Side-chain substitutions in a minibinder designed against chorismate mutase

The target was chorismate mutase from Calorimonas adulescens, with the sequence: MGDERMVRGIRGATTCENTAASIEEAVMELTSAMMEENDVAPEDVACIIYSVTSDIDAVFPASCARKLGLNNVALLDVQEMAKPGDLHHCIRALMLVNTDKRQDEMRFVYLREAEALRPDKVGK

The starting design was an 89-residue minibinder: DDSGESDEERRKRGEKILAMLKKALNSDEVTVVRAAIKGLVRLARRMKNYEEALELLKEYLEKYKDNEELREALEWAIIMVEAFIRAAQ

Computed backbone of the complex, before any changes:
């Protein structure tokens, strides 16, 4: 008998300039927004994977997320697949959380120019 | 009325997110504080506790009044939250 807590995935994306300050602000904004929109407390975040497009390299997104106080959360930065025509200056995030919410209740977060990546409005 | 229990759970998690943002609001780094200001405004819309958020923003405006960049960000945030209050009336 449990509280029906499951691991769920939350997608997020945003854009920024390729400077440490811009990346930091964008990552902190995106990460907190993903938590806020899904009612996720810091202790319920299992891990976050950040990807960056090839034109973003001034600082690690994970180091920026730690400044939000997520020091016990597993963080990984990866290179996004270089697909022609993809959005430029983009940071994507995959957040895995422990929650009692259903998979269809997850709210994906697309900020700034990354609103162009919202598949959930079209795919259903 | 069953929404009352869901709202209470949302409120409790929102308070934990608020605690996270408050630590960021007290950072020595301008970019961290500025990002936390945006987070506070978003959290206020999610929790609909606009008056509480407004009071907190005014408190930080006094703290950061001599930092032009943060002062401007806080003034903008206050304007936004005041607009949310008006729209909700």
């Amino acid at each position: 008998m449990g509280d029906e807590r499951m691991v769920r995935g939350i997608r997020g994306a945003t854009t920024c300039e390729n400077t440490a300050a811009s990346i930091e602000e964008a990552v902190m904004e995106l990460t907190s927004a993903m938590m806020e929109e899904n009612d996720v407390a810091p202790e319920d975040v299992a891990c976050i994977i950040y990807s960056v497009t090839s034109d973003i390299d001034a600082v690690f997104p994970a180091s920026c997320a730690r400044k939000l106080g997520l020091n016990n959360v597993a963080l990984l930065d990866v290179q996004e697949m270089a697909k022609p025509g993809d959005l430029h200056h983009c940071i994507r995030a995959l957040m895995l959380v422990n929650t009692d919410k259903r998979q269809d209740e997850m709210r994906f977060v697309y900020l700034r120019e990354a609103e162009a990546l919202r598949p959930d409005k079209v795919g259903k | 009325d069953d929404s009352g229990e869901s709202d209470e759970e949302r409120r409790k998690r929102g308070e934990k997110i608020l605690a996270m943002l408050k630590k960021a609001l007290n950072s020595d780094e301008v970019t961290v504080v500025r990002a936390a200001i945006k987070g506070l405004v978003r959290l206020a819309r999610r929790m609909k506790n606009y008056e509480e958020a407004l009071e907190l923003l005014k408190e930080y405006l006094e703290k950061y009044k001599d930092n032009e960049e943060l002062r401007e960000a806080l003034e903008w945030a206050i304007i936004m939250v005041e607009a949310f209050i008006r729209a909700a009336q």

The site was largely helical and strongly acidic. Target residues E24, E25, E36, E37, D39 and E43 presented carboxylates, while A21, M28, M35, V40, P42 and L68 offered nonpolar surface. The binder faced them with its first two helices. All structures and binding effects described here were predicted by computation, and none was measured. Each round made substitutions in the best binder so far, called the reference, and ranked the variant against it.

Round 1 combined T31S with R46K and ranked far lower than the starting design. Binder T31 had rested on target A21 and hydrogen-bonded to E24, while binder R46 had engaged target D39 and the backbone of E37. The variant could not be placed reliably on the target, so the cost of these conservative substitutions could not be traced to either one.

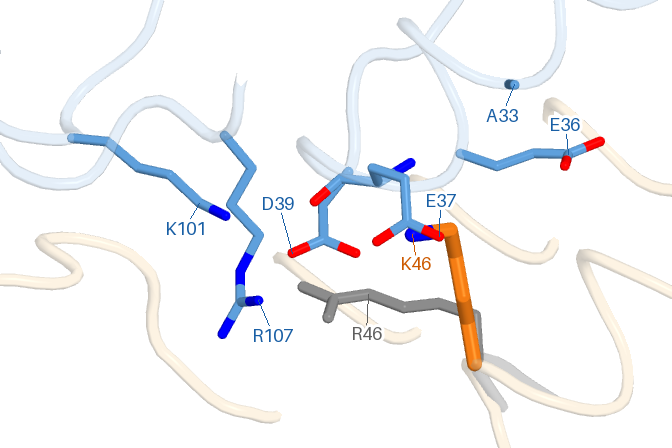
R46K overlaid on the reference pose, with the old side chain in gray, the new one in orange and target residues, including E37, D39 and K101, in blue. Only one of the repeated predictions is pictured each time, with dashes for its possible hydrogen bonds; the text goes by what most predictions agree on, which may be fewer bonds.

K16M and R42M, in round 2, also ranked far lower. Binder K16 had formed a salt bridge with target E43, and binder R42 with target E36 and E37. No dependable pose emerged, but removing positive charges from opposite an acidic surface was a plausible cause.

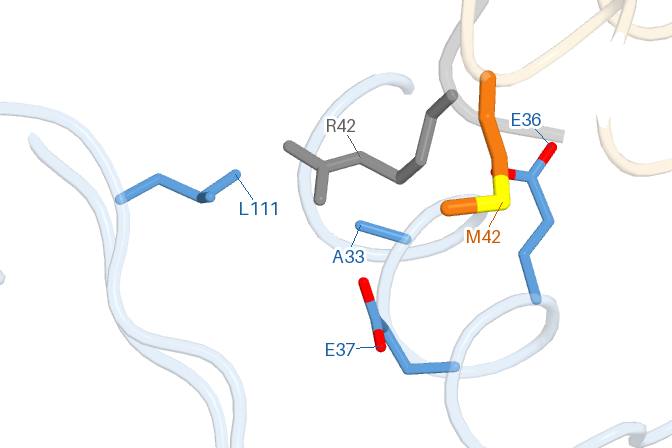
R42M beside target A33, E36, E37 and L111.

In round 3, R10S with L21Y ranked far below the reference. Serine gave up the salt bridge between binder R10 and target D39. Tyrosine pressed against target S32, which leucine had only grazed, and binder R42 gained a hydrogen bond to S32 while losing its salt bridge to target E37. Either the lost charge pairs or a shift caused by the bulky ring could have been responsible.

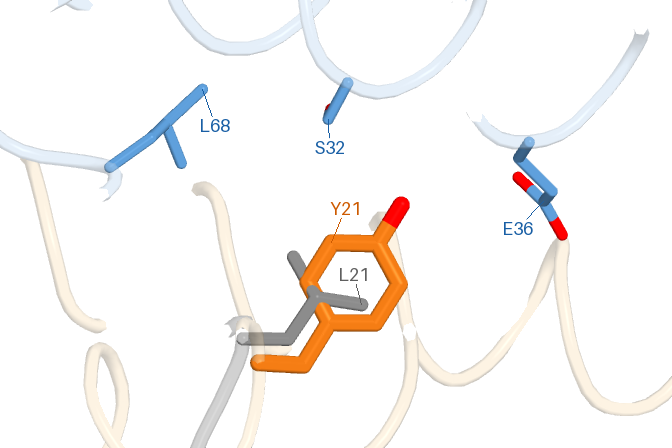
L21Y near target S32, E36 and L68.

Round 4 introduced L43H and M47Q, and the variant ranked higher. Binder L43 had simply lain against target E36, and binder M47 had made no persistent contact. Histidine kept the packing, and both new side chains hydrogen-bonded to E36, although binder R42 lost its salt bridge to that residue. Polar donors probably suited the carboxylate better than nonpolar neighbours had. Both substitutions entered the reference.

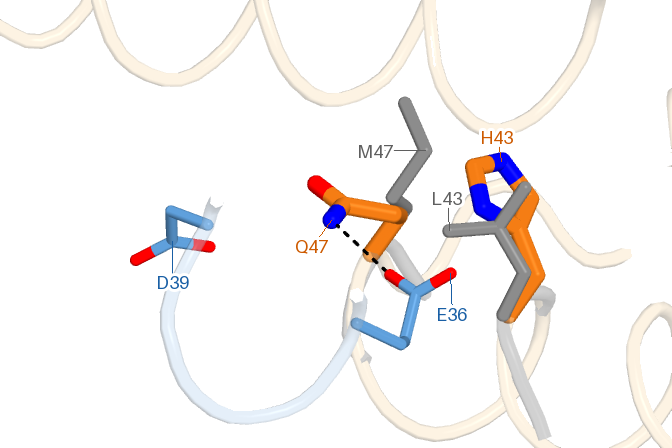
L43H and M47Q with target E36 and D39.

Pairing D2S with the reversion H43L in round 5 left the ranking essentially unchanged. Binder position 2 had no lasting contact in either form. Leucine lost the hydrogen bond to target E36, while binder R42 recovered its salt bridge there. This suggested that the histidine was dispensable and that binder Q47 had contributed more to the preceding gain. The reference kept D2 and H43.

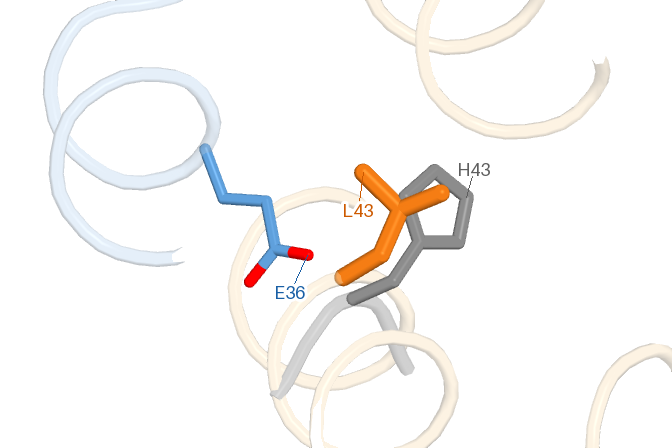
H43L next to target E36.

With S3N and R13K, round 6 ranked higher and supplied a new reference. Binder position 3 made no steady contact before or after. Binder R13 had hydrogen-bonded to the backbone of target D39 and paired with D100, whereas lysine stayed against D39 and paired with target D44. The new pairing may have been a better fit, although the lysine was not tested alone.

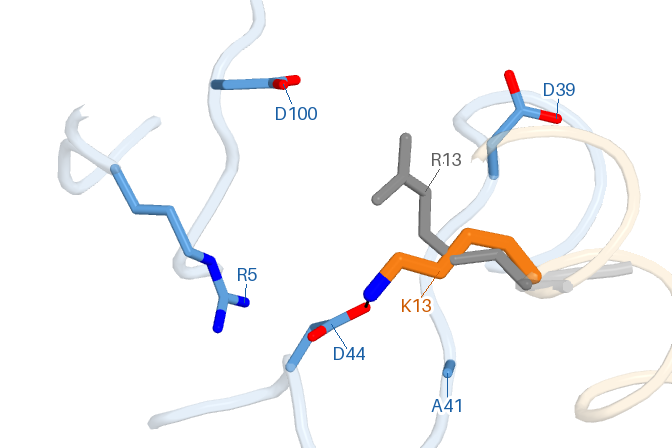
R13K among target R5, D39, D44 and D100.

Round 7, comprising R10Y, A35D and Q47G, ranked far lower. In the reference, binder R10 only brushed target D39, binder A35 sat against target E25 and M28, and binder Q47 hydrogen-bonded to target E36. The variant had no trustworthy pose. Aspartate may have been repelled by E25, while glycine removed a donor and could have weakened the helix.

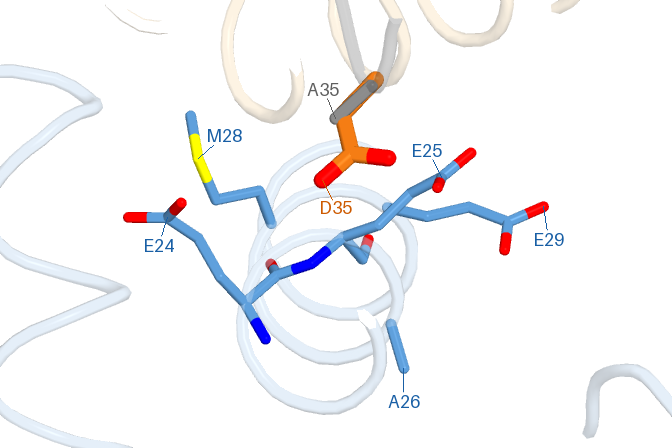
A35D superimposed on the reference pose near target E25, M28 and E29.

The K12R and I17R variant of round 8 ranked far lower as well. Binder K12 had no regular partner, but binder I17 had nestled against target E36, D39 and V40. No reliable complex was obtained, and replacing that compact hydrophobic group with a long, charged one seemed the likelier cause.

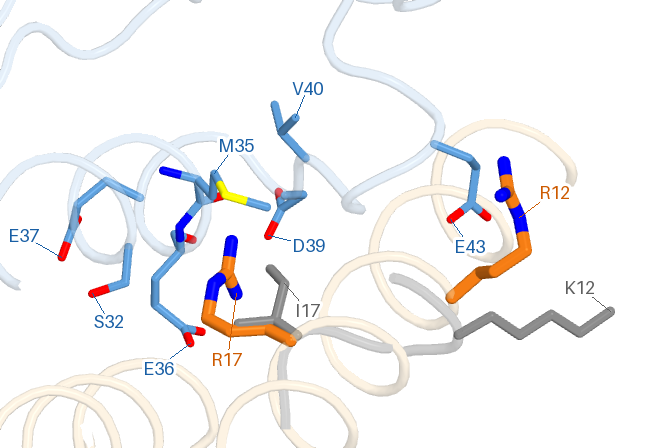
I17R and K12R laid onto the reference pose, with target E36, D39, V40 and E43.

Round 9 coupled I17R with I79L and again ranked far lower. Binder I79 lay in the fourth helix, without sustained target contact, and the variant's placement was uncertain. Repeating the outcome with a different companion pointed toward the loss of the binder's I17 packing.

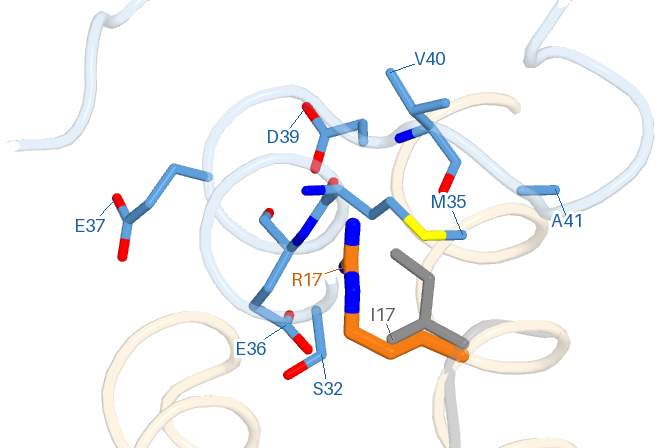
I17R on the reference pose beside target M35, E36, D39 and V40.

Together, I17V, R34F and R46M ranked far lower in round 10. Valine shortened the side chain lying on target V40 and its neighbours, phenylalanine removed the charge paired with target E25, and methionine removed the charge paired with target D39. Without a credible pose, these possible costs could not be separated.

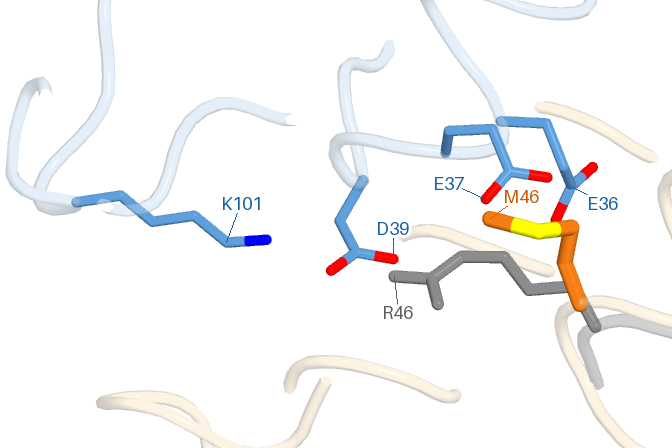
R46M overlaid on the reference pose with target E36, E37, D39 and K101.

Round 11 tested T31A with V32N, which ranked far below the reference. Alanine could not reproduce the hydrogen bond from binder T31 to target E24, and asparagine put a polar amide where binder V32 had covered target M28 and K67. The complex was not modelled with confidence, leaving either change a possible cause.

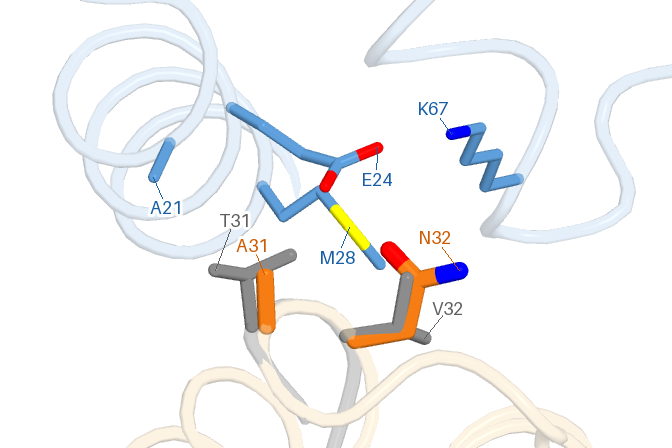
T31A and V32N placed on the reference pose near target A21, E24, M28 and K67.

In round 12, D2N, E5M and R46V produced a variant that ranked higher. Binder N2 only skimmed target E4, but binder M5 settled against target D39 and K101, where glutamate had found no stable contact. Binder R46 had paired with target D39 and hydrogen-bonded to the backbone of E36 and E37, while lying close to the target's positive K101 and R107. Valine retained only packing on E36, and binder R10 regained its salt bridge to D39. Added packing and reduced repulsion could both have helped, and all three substitutions were carried forward.

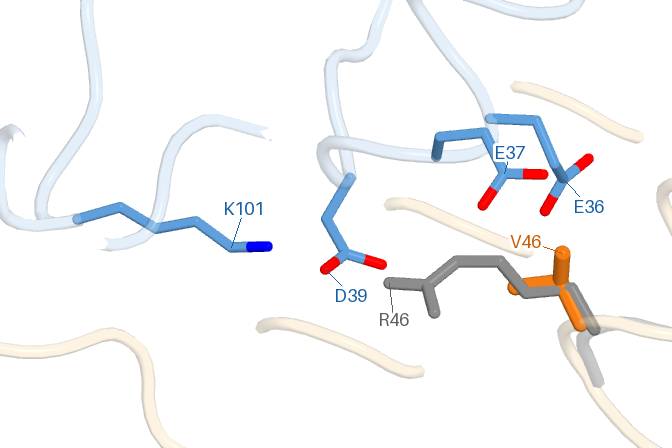
R46V with target E36, E37, D39 and K101.

Round 13 joined I17R to T31A and ranked far lower. The substitutions removed the isoleucine lying against target E36, D39 and V40 and the hydroxyl bonded to target E24. No convincing pose remained, and the earlier results made the arginine the stronger suspect.

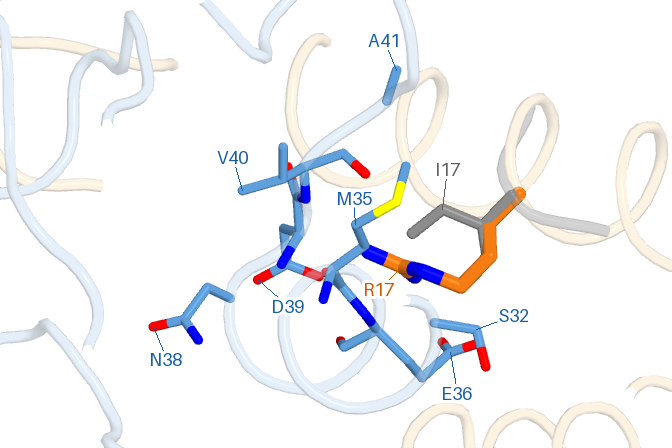
I17R superimposed on the reference pose among target E36, N38, D39 and V40.

The combination of K12E, T31S and H43L ranked far lower in round 14. Binder E12 made no steady contact, serine preserved the interactions with target A21 and E24, and leucine lost the hydrogen bond to target E36. Binder I17 and R42 also lost packing on target D39 and E37, respectively. These modest changes did not explain so large a drop, although reversing a charge near an acidic target may have contributed.

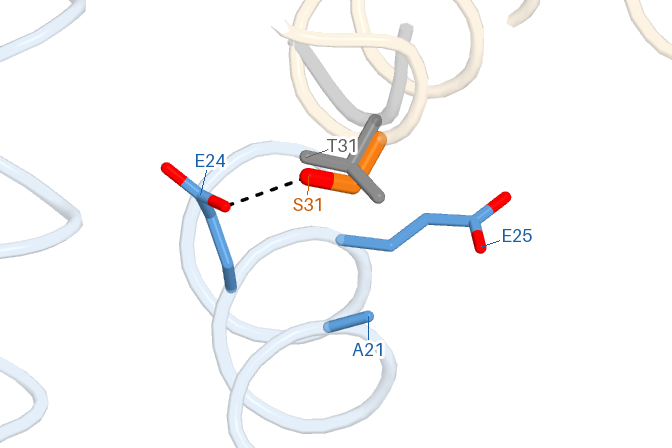
T31S beside target A21, E24 and E25.

For K12R, I17R and Y60F in round 15, the ranking was again far lower. Binder R12 paired with target E43, and binder R17 formed salt bridges with target E36 and D39 and a hydrogen bond to the backbone of V40. Binder position 60 stayed out of the interface. However, binder K13 no longer lay against target D39, nor binder M20 against target S32. The arginine may have been accommodated at its neighbours' expense, so that new salt bridges did not translate into better predicted binding.

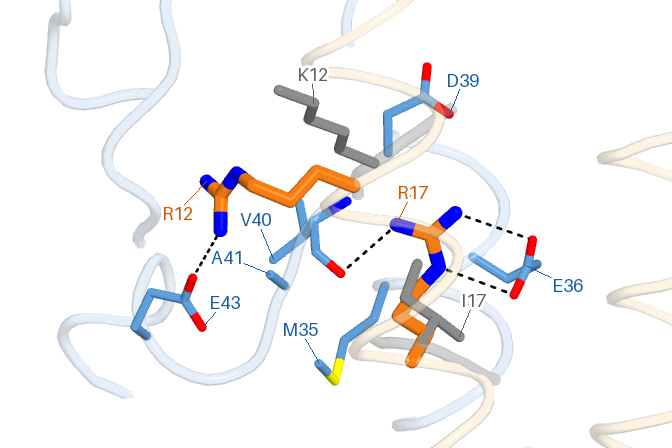
I17R and K12R with target E36, D39, V40 and E43.

Round 16 placed I17R alongside N49A and likewise ranked far lower. Binder N49 was a loop residue with no consistent target partner, and the variant could not be positioned reliably. Disruption of the packing around binder I17 remained the simplest inference.

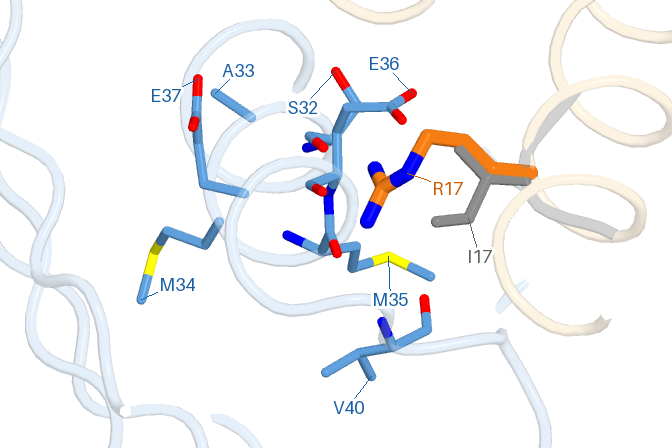
I17R laid onto the reference pose near target S32, M35, E36 and V40.

T31A with E52P, in round 17, ranked about level with the reference and was not retained. Alanine lost the hydrogen bond to target E24 but lay against both A21 and E24, while binder position 52 remained outside the interface. Among other small shifts, binder K38 gained a salt bridge to target E29. The threonine hydroxyl thus appeared dispensable, which cast suspicion on V32N in round 11.

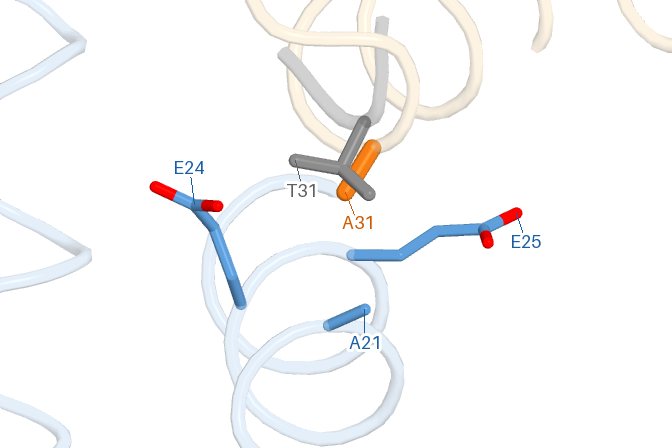
T31A near target A21, E24 and E25.

Round 18 made E29D and T31V, with no appreciable change in rank. The shorter binder D29 kept the salt bridge to target K67 but lost the packing against it. Valine exchanged the threonine's hydrogen bond for broader contact with target A21, E24 and E25, which may have compensated. The reference was left as it was.

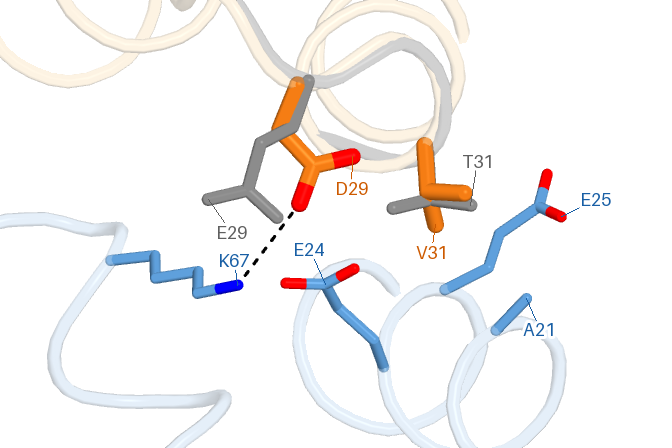
T31V and E29D with target A21, E24, E25 and K67.

The best design overall was that of round 12, which carried D2N, S3N, E5M, R13K, L43H, R46V and M47Q. It ranked far higher than the starting design, and its interface was predicted with confidence.

Its sequence was: DNNGMSDEERRKKGEKILAMLKKALNSDEVTVVRAAIKGLVRHARVQKNYEEALELLKEYLEKYKDNEELREALEWAIIMVEAFIRAAQ

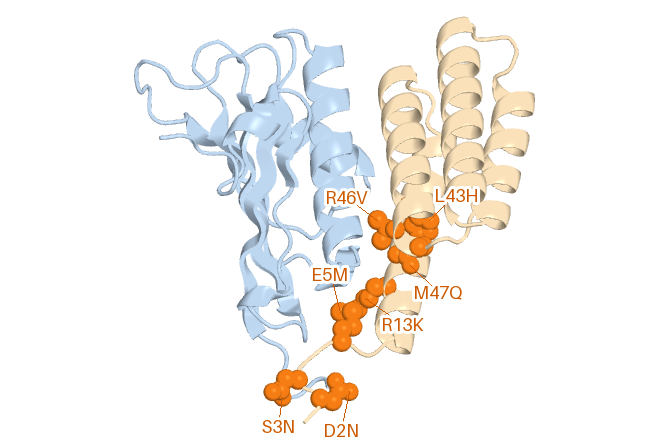
The whole final complex, with the target in pale blue, the binder in pale orange and side chains that differ from the start as orange spheres.

Taken together, the predictions favored a binder that surrounded nonpolar packing with positive charges and hydrogen-bond donors. Binder I17 lay on target E36, D39 and V40, binder M20 on target M35, P42 and L68, and binder V32 on target M28. Around them, binder R10, K13 and K16 paired with target D39, D44 and E43, respectively, binder R34 and K38 with target E25, and binder R42 and R45 with target E37. Higher-ranking binders had a polar donor facing target E36, probably most usefully at position 47, along with methionine at 5, lysine at 13 and valine at 46, though each arrived with other substitutions. Binder position 29 accepted either acidic residue opposite target K67, and position 31 accepted threonine, alanine or valine.

The predictions argued most consistently against arginine at binder position 17. Less certainly, because the changes came in combination, they disfavored aspartate at 35, asparagine at 32, tyrosine at 21, serine at 31 and the removal of positive charge at 10, 12, 16, 34 or 42. On this acidic surface, they favored keeping basic side chains where these could reach a carboxylate without displacing the hydrophobic packing.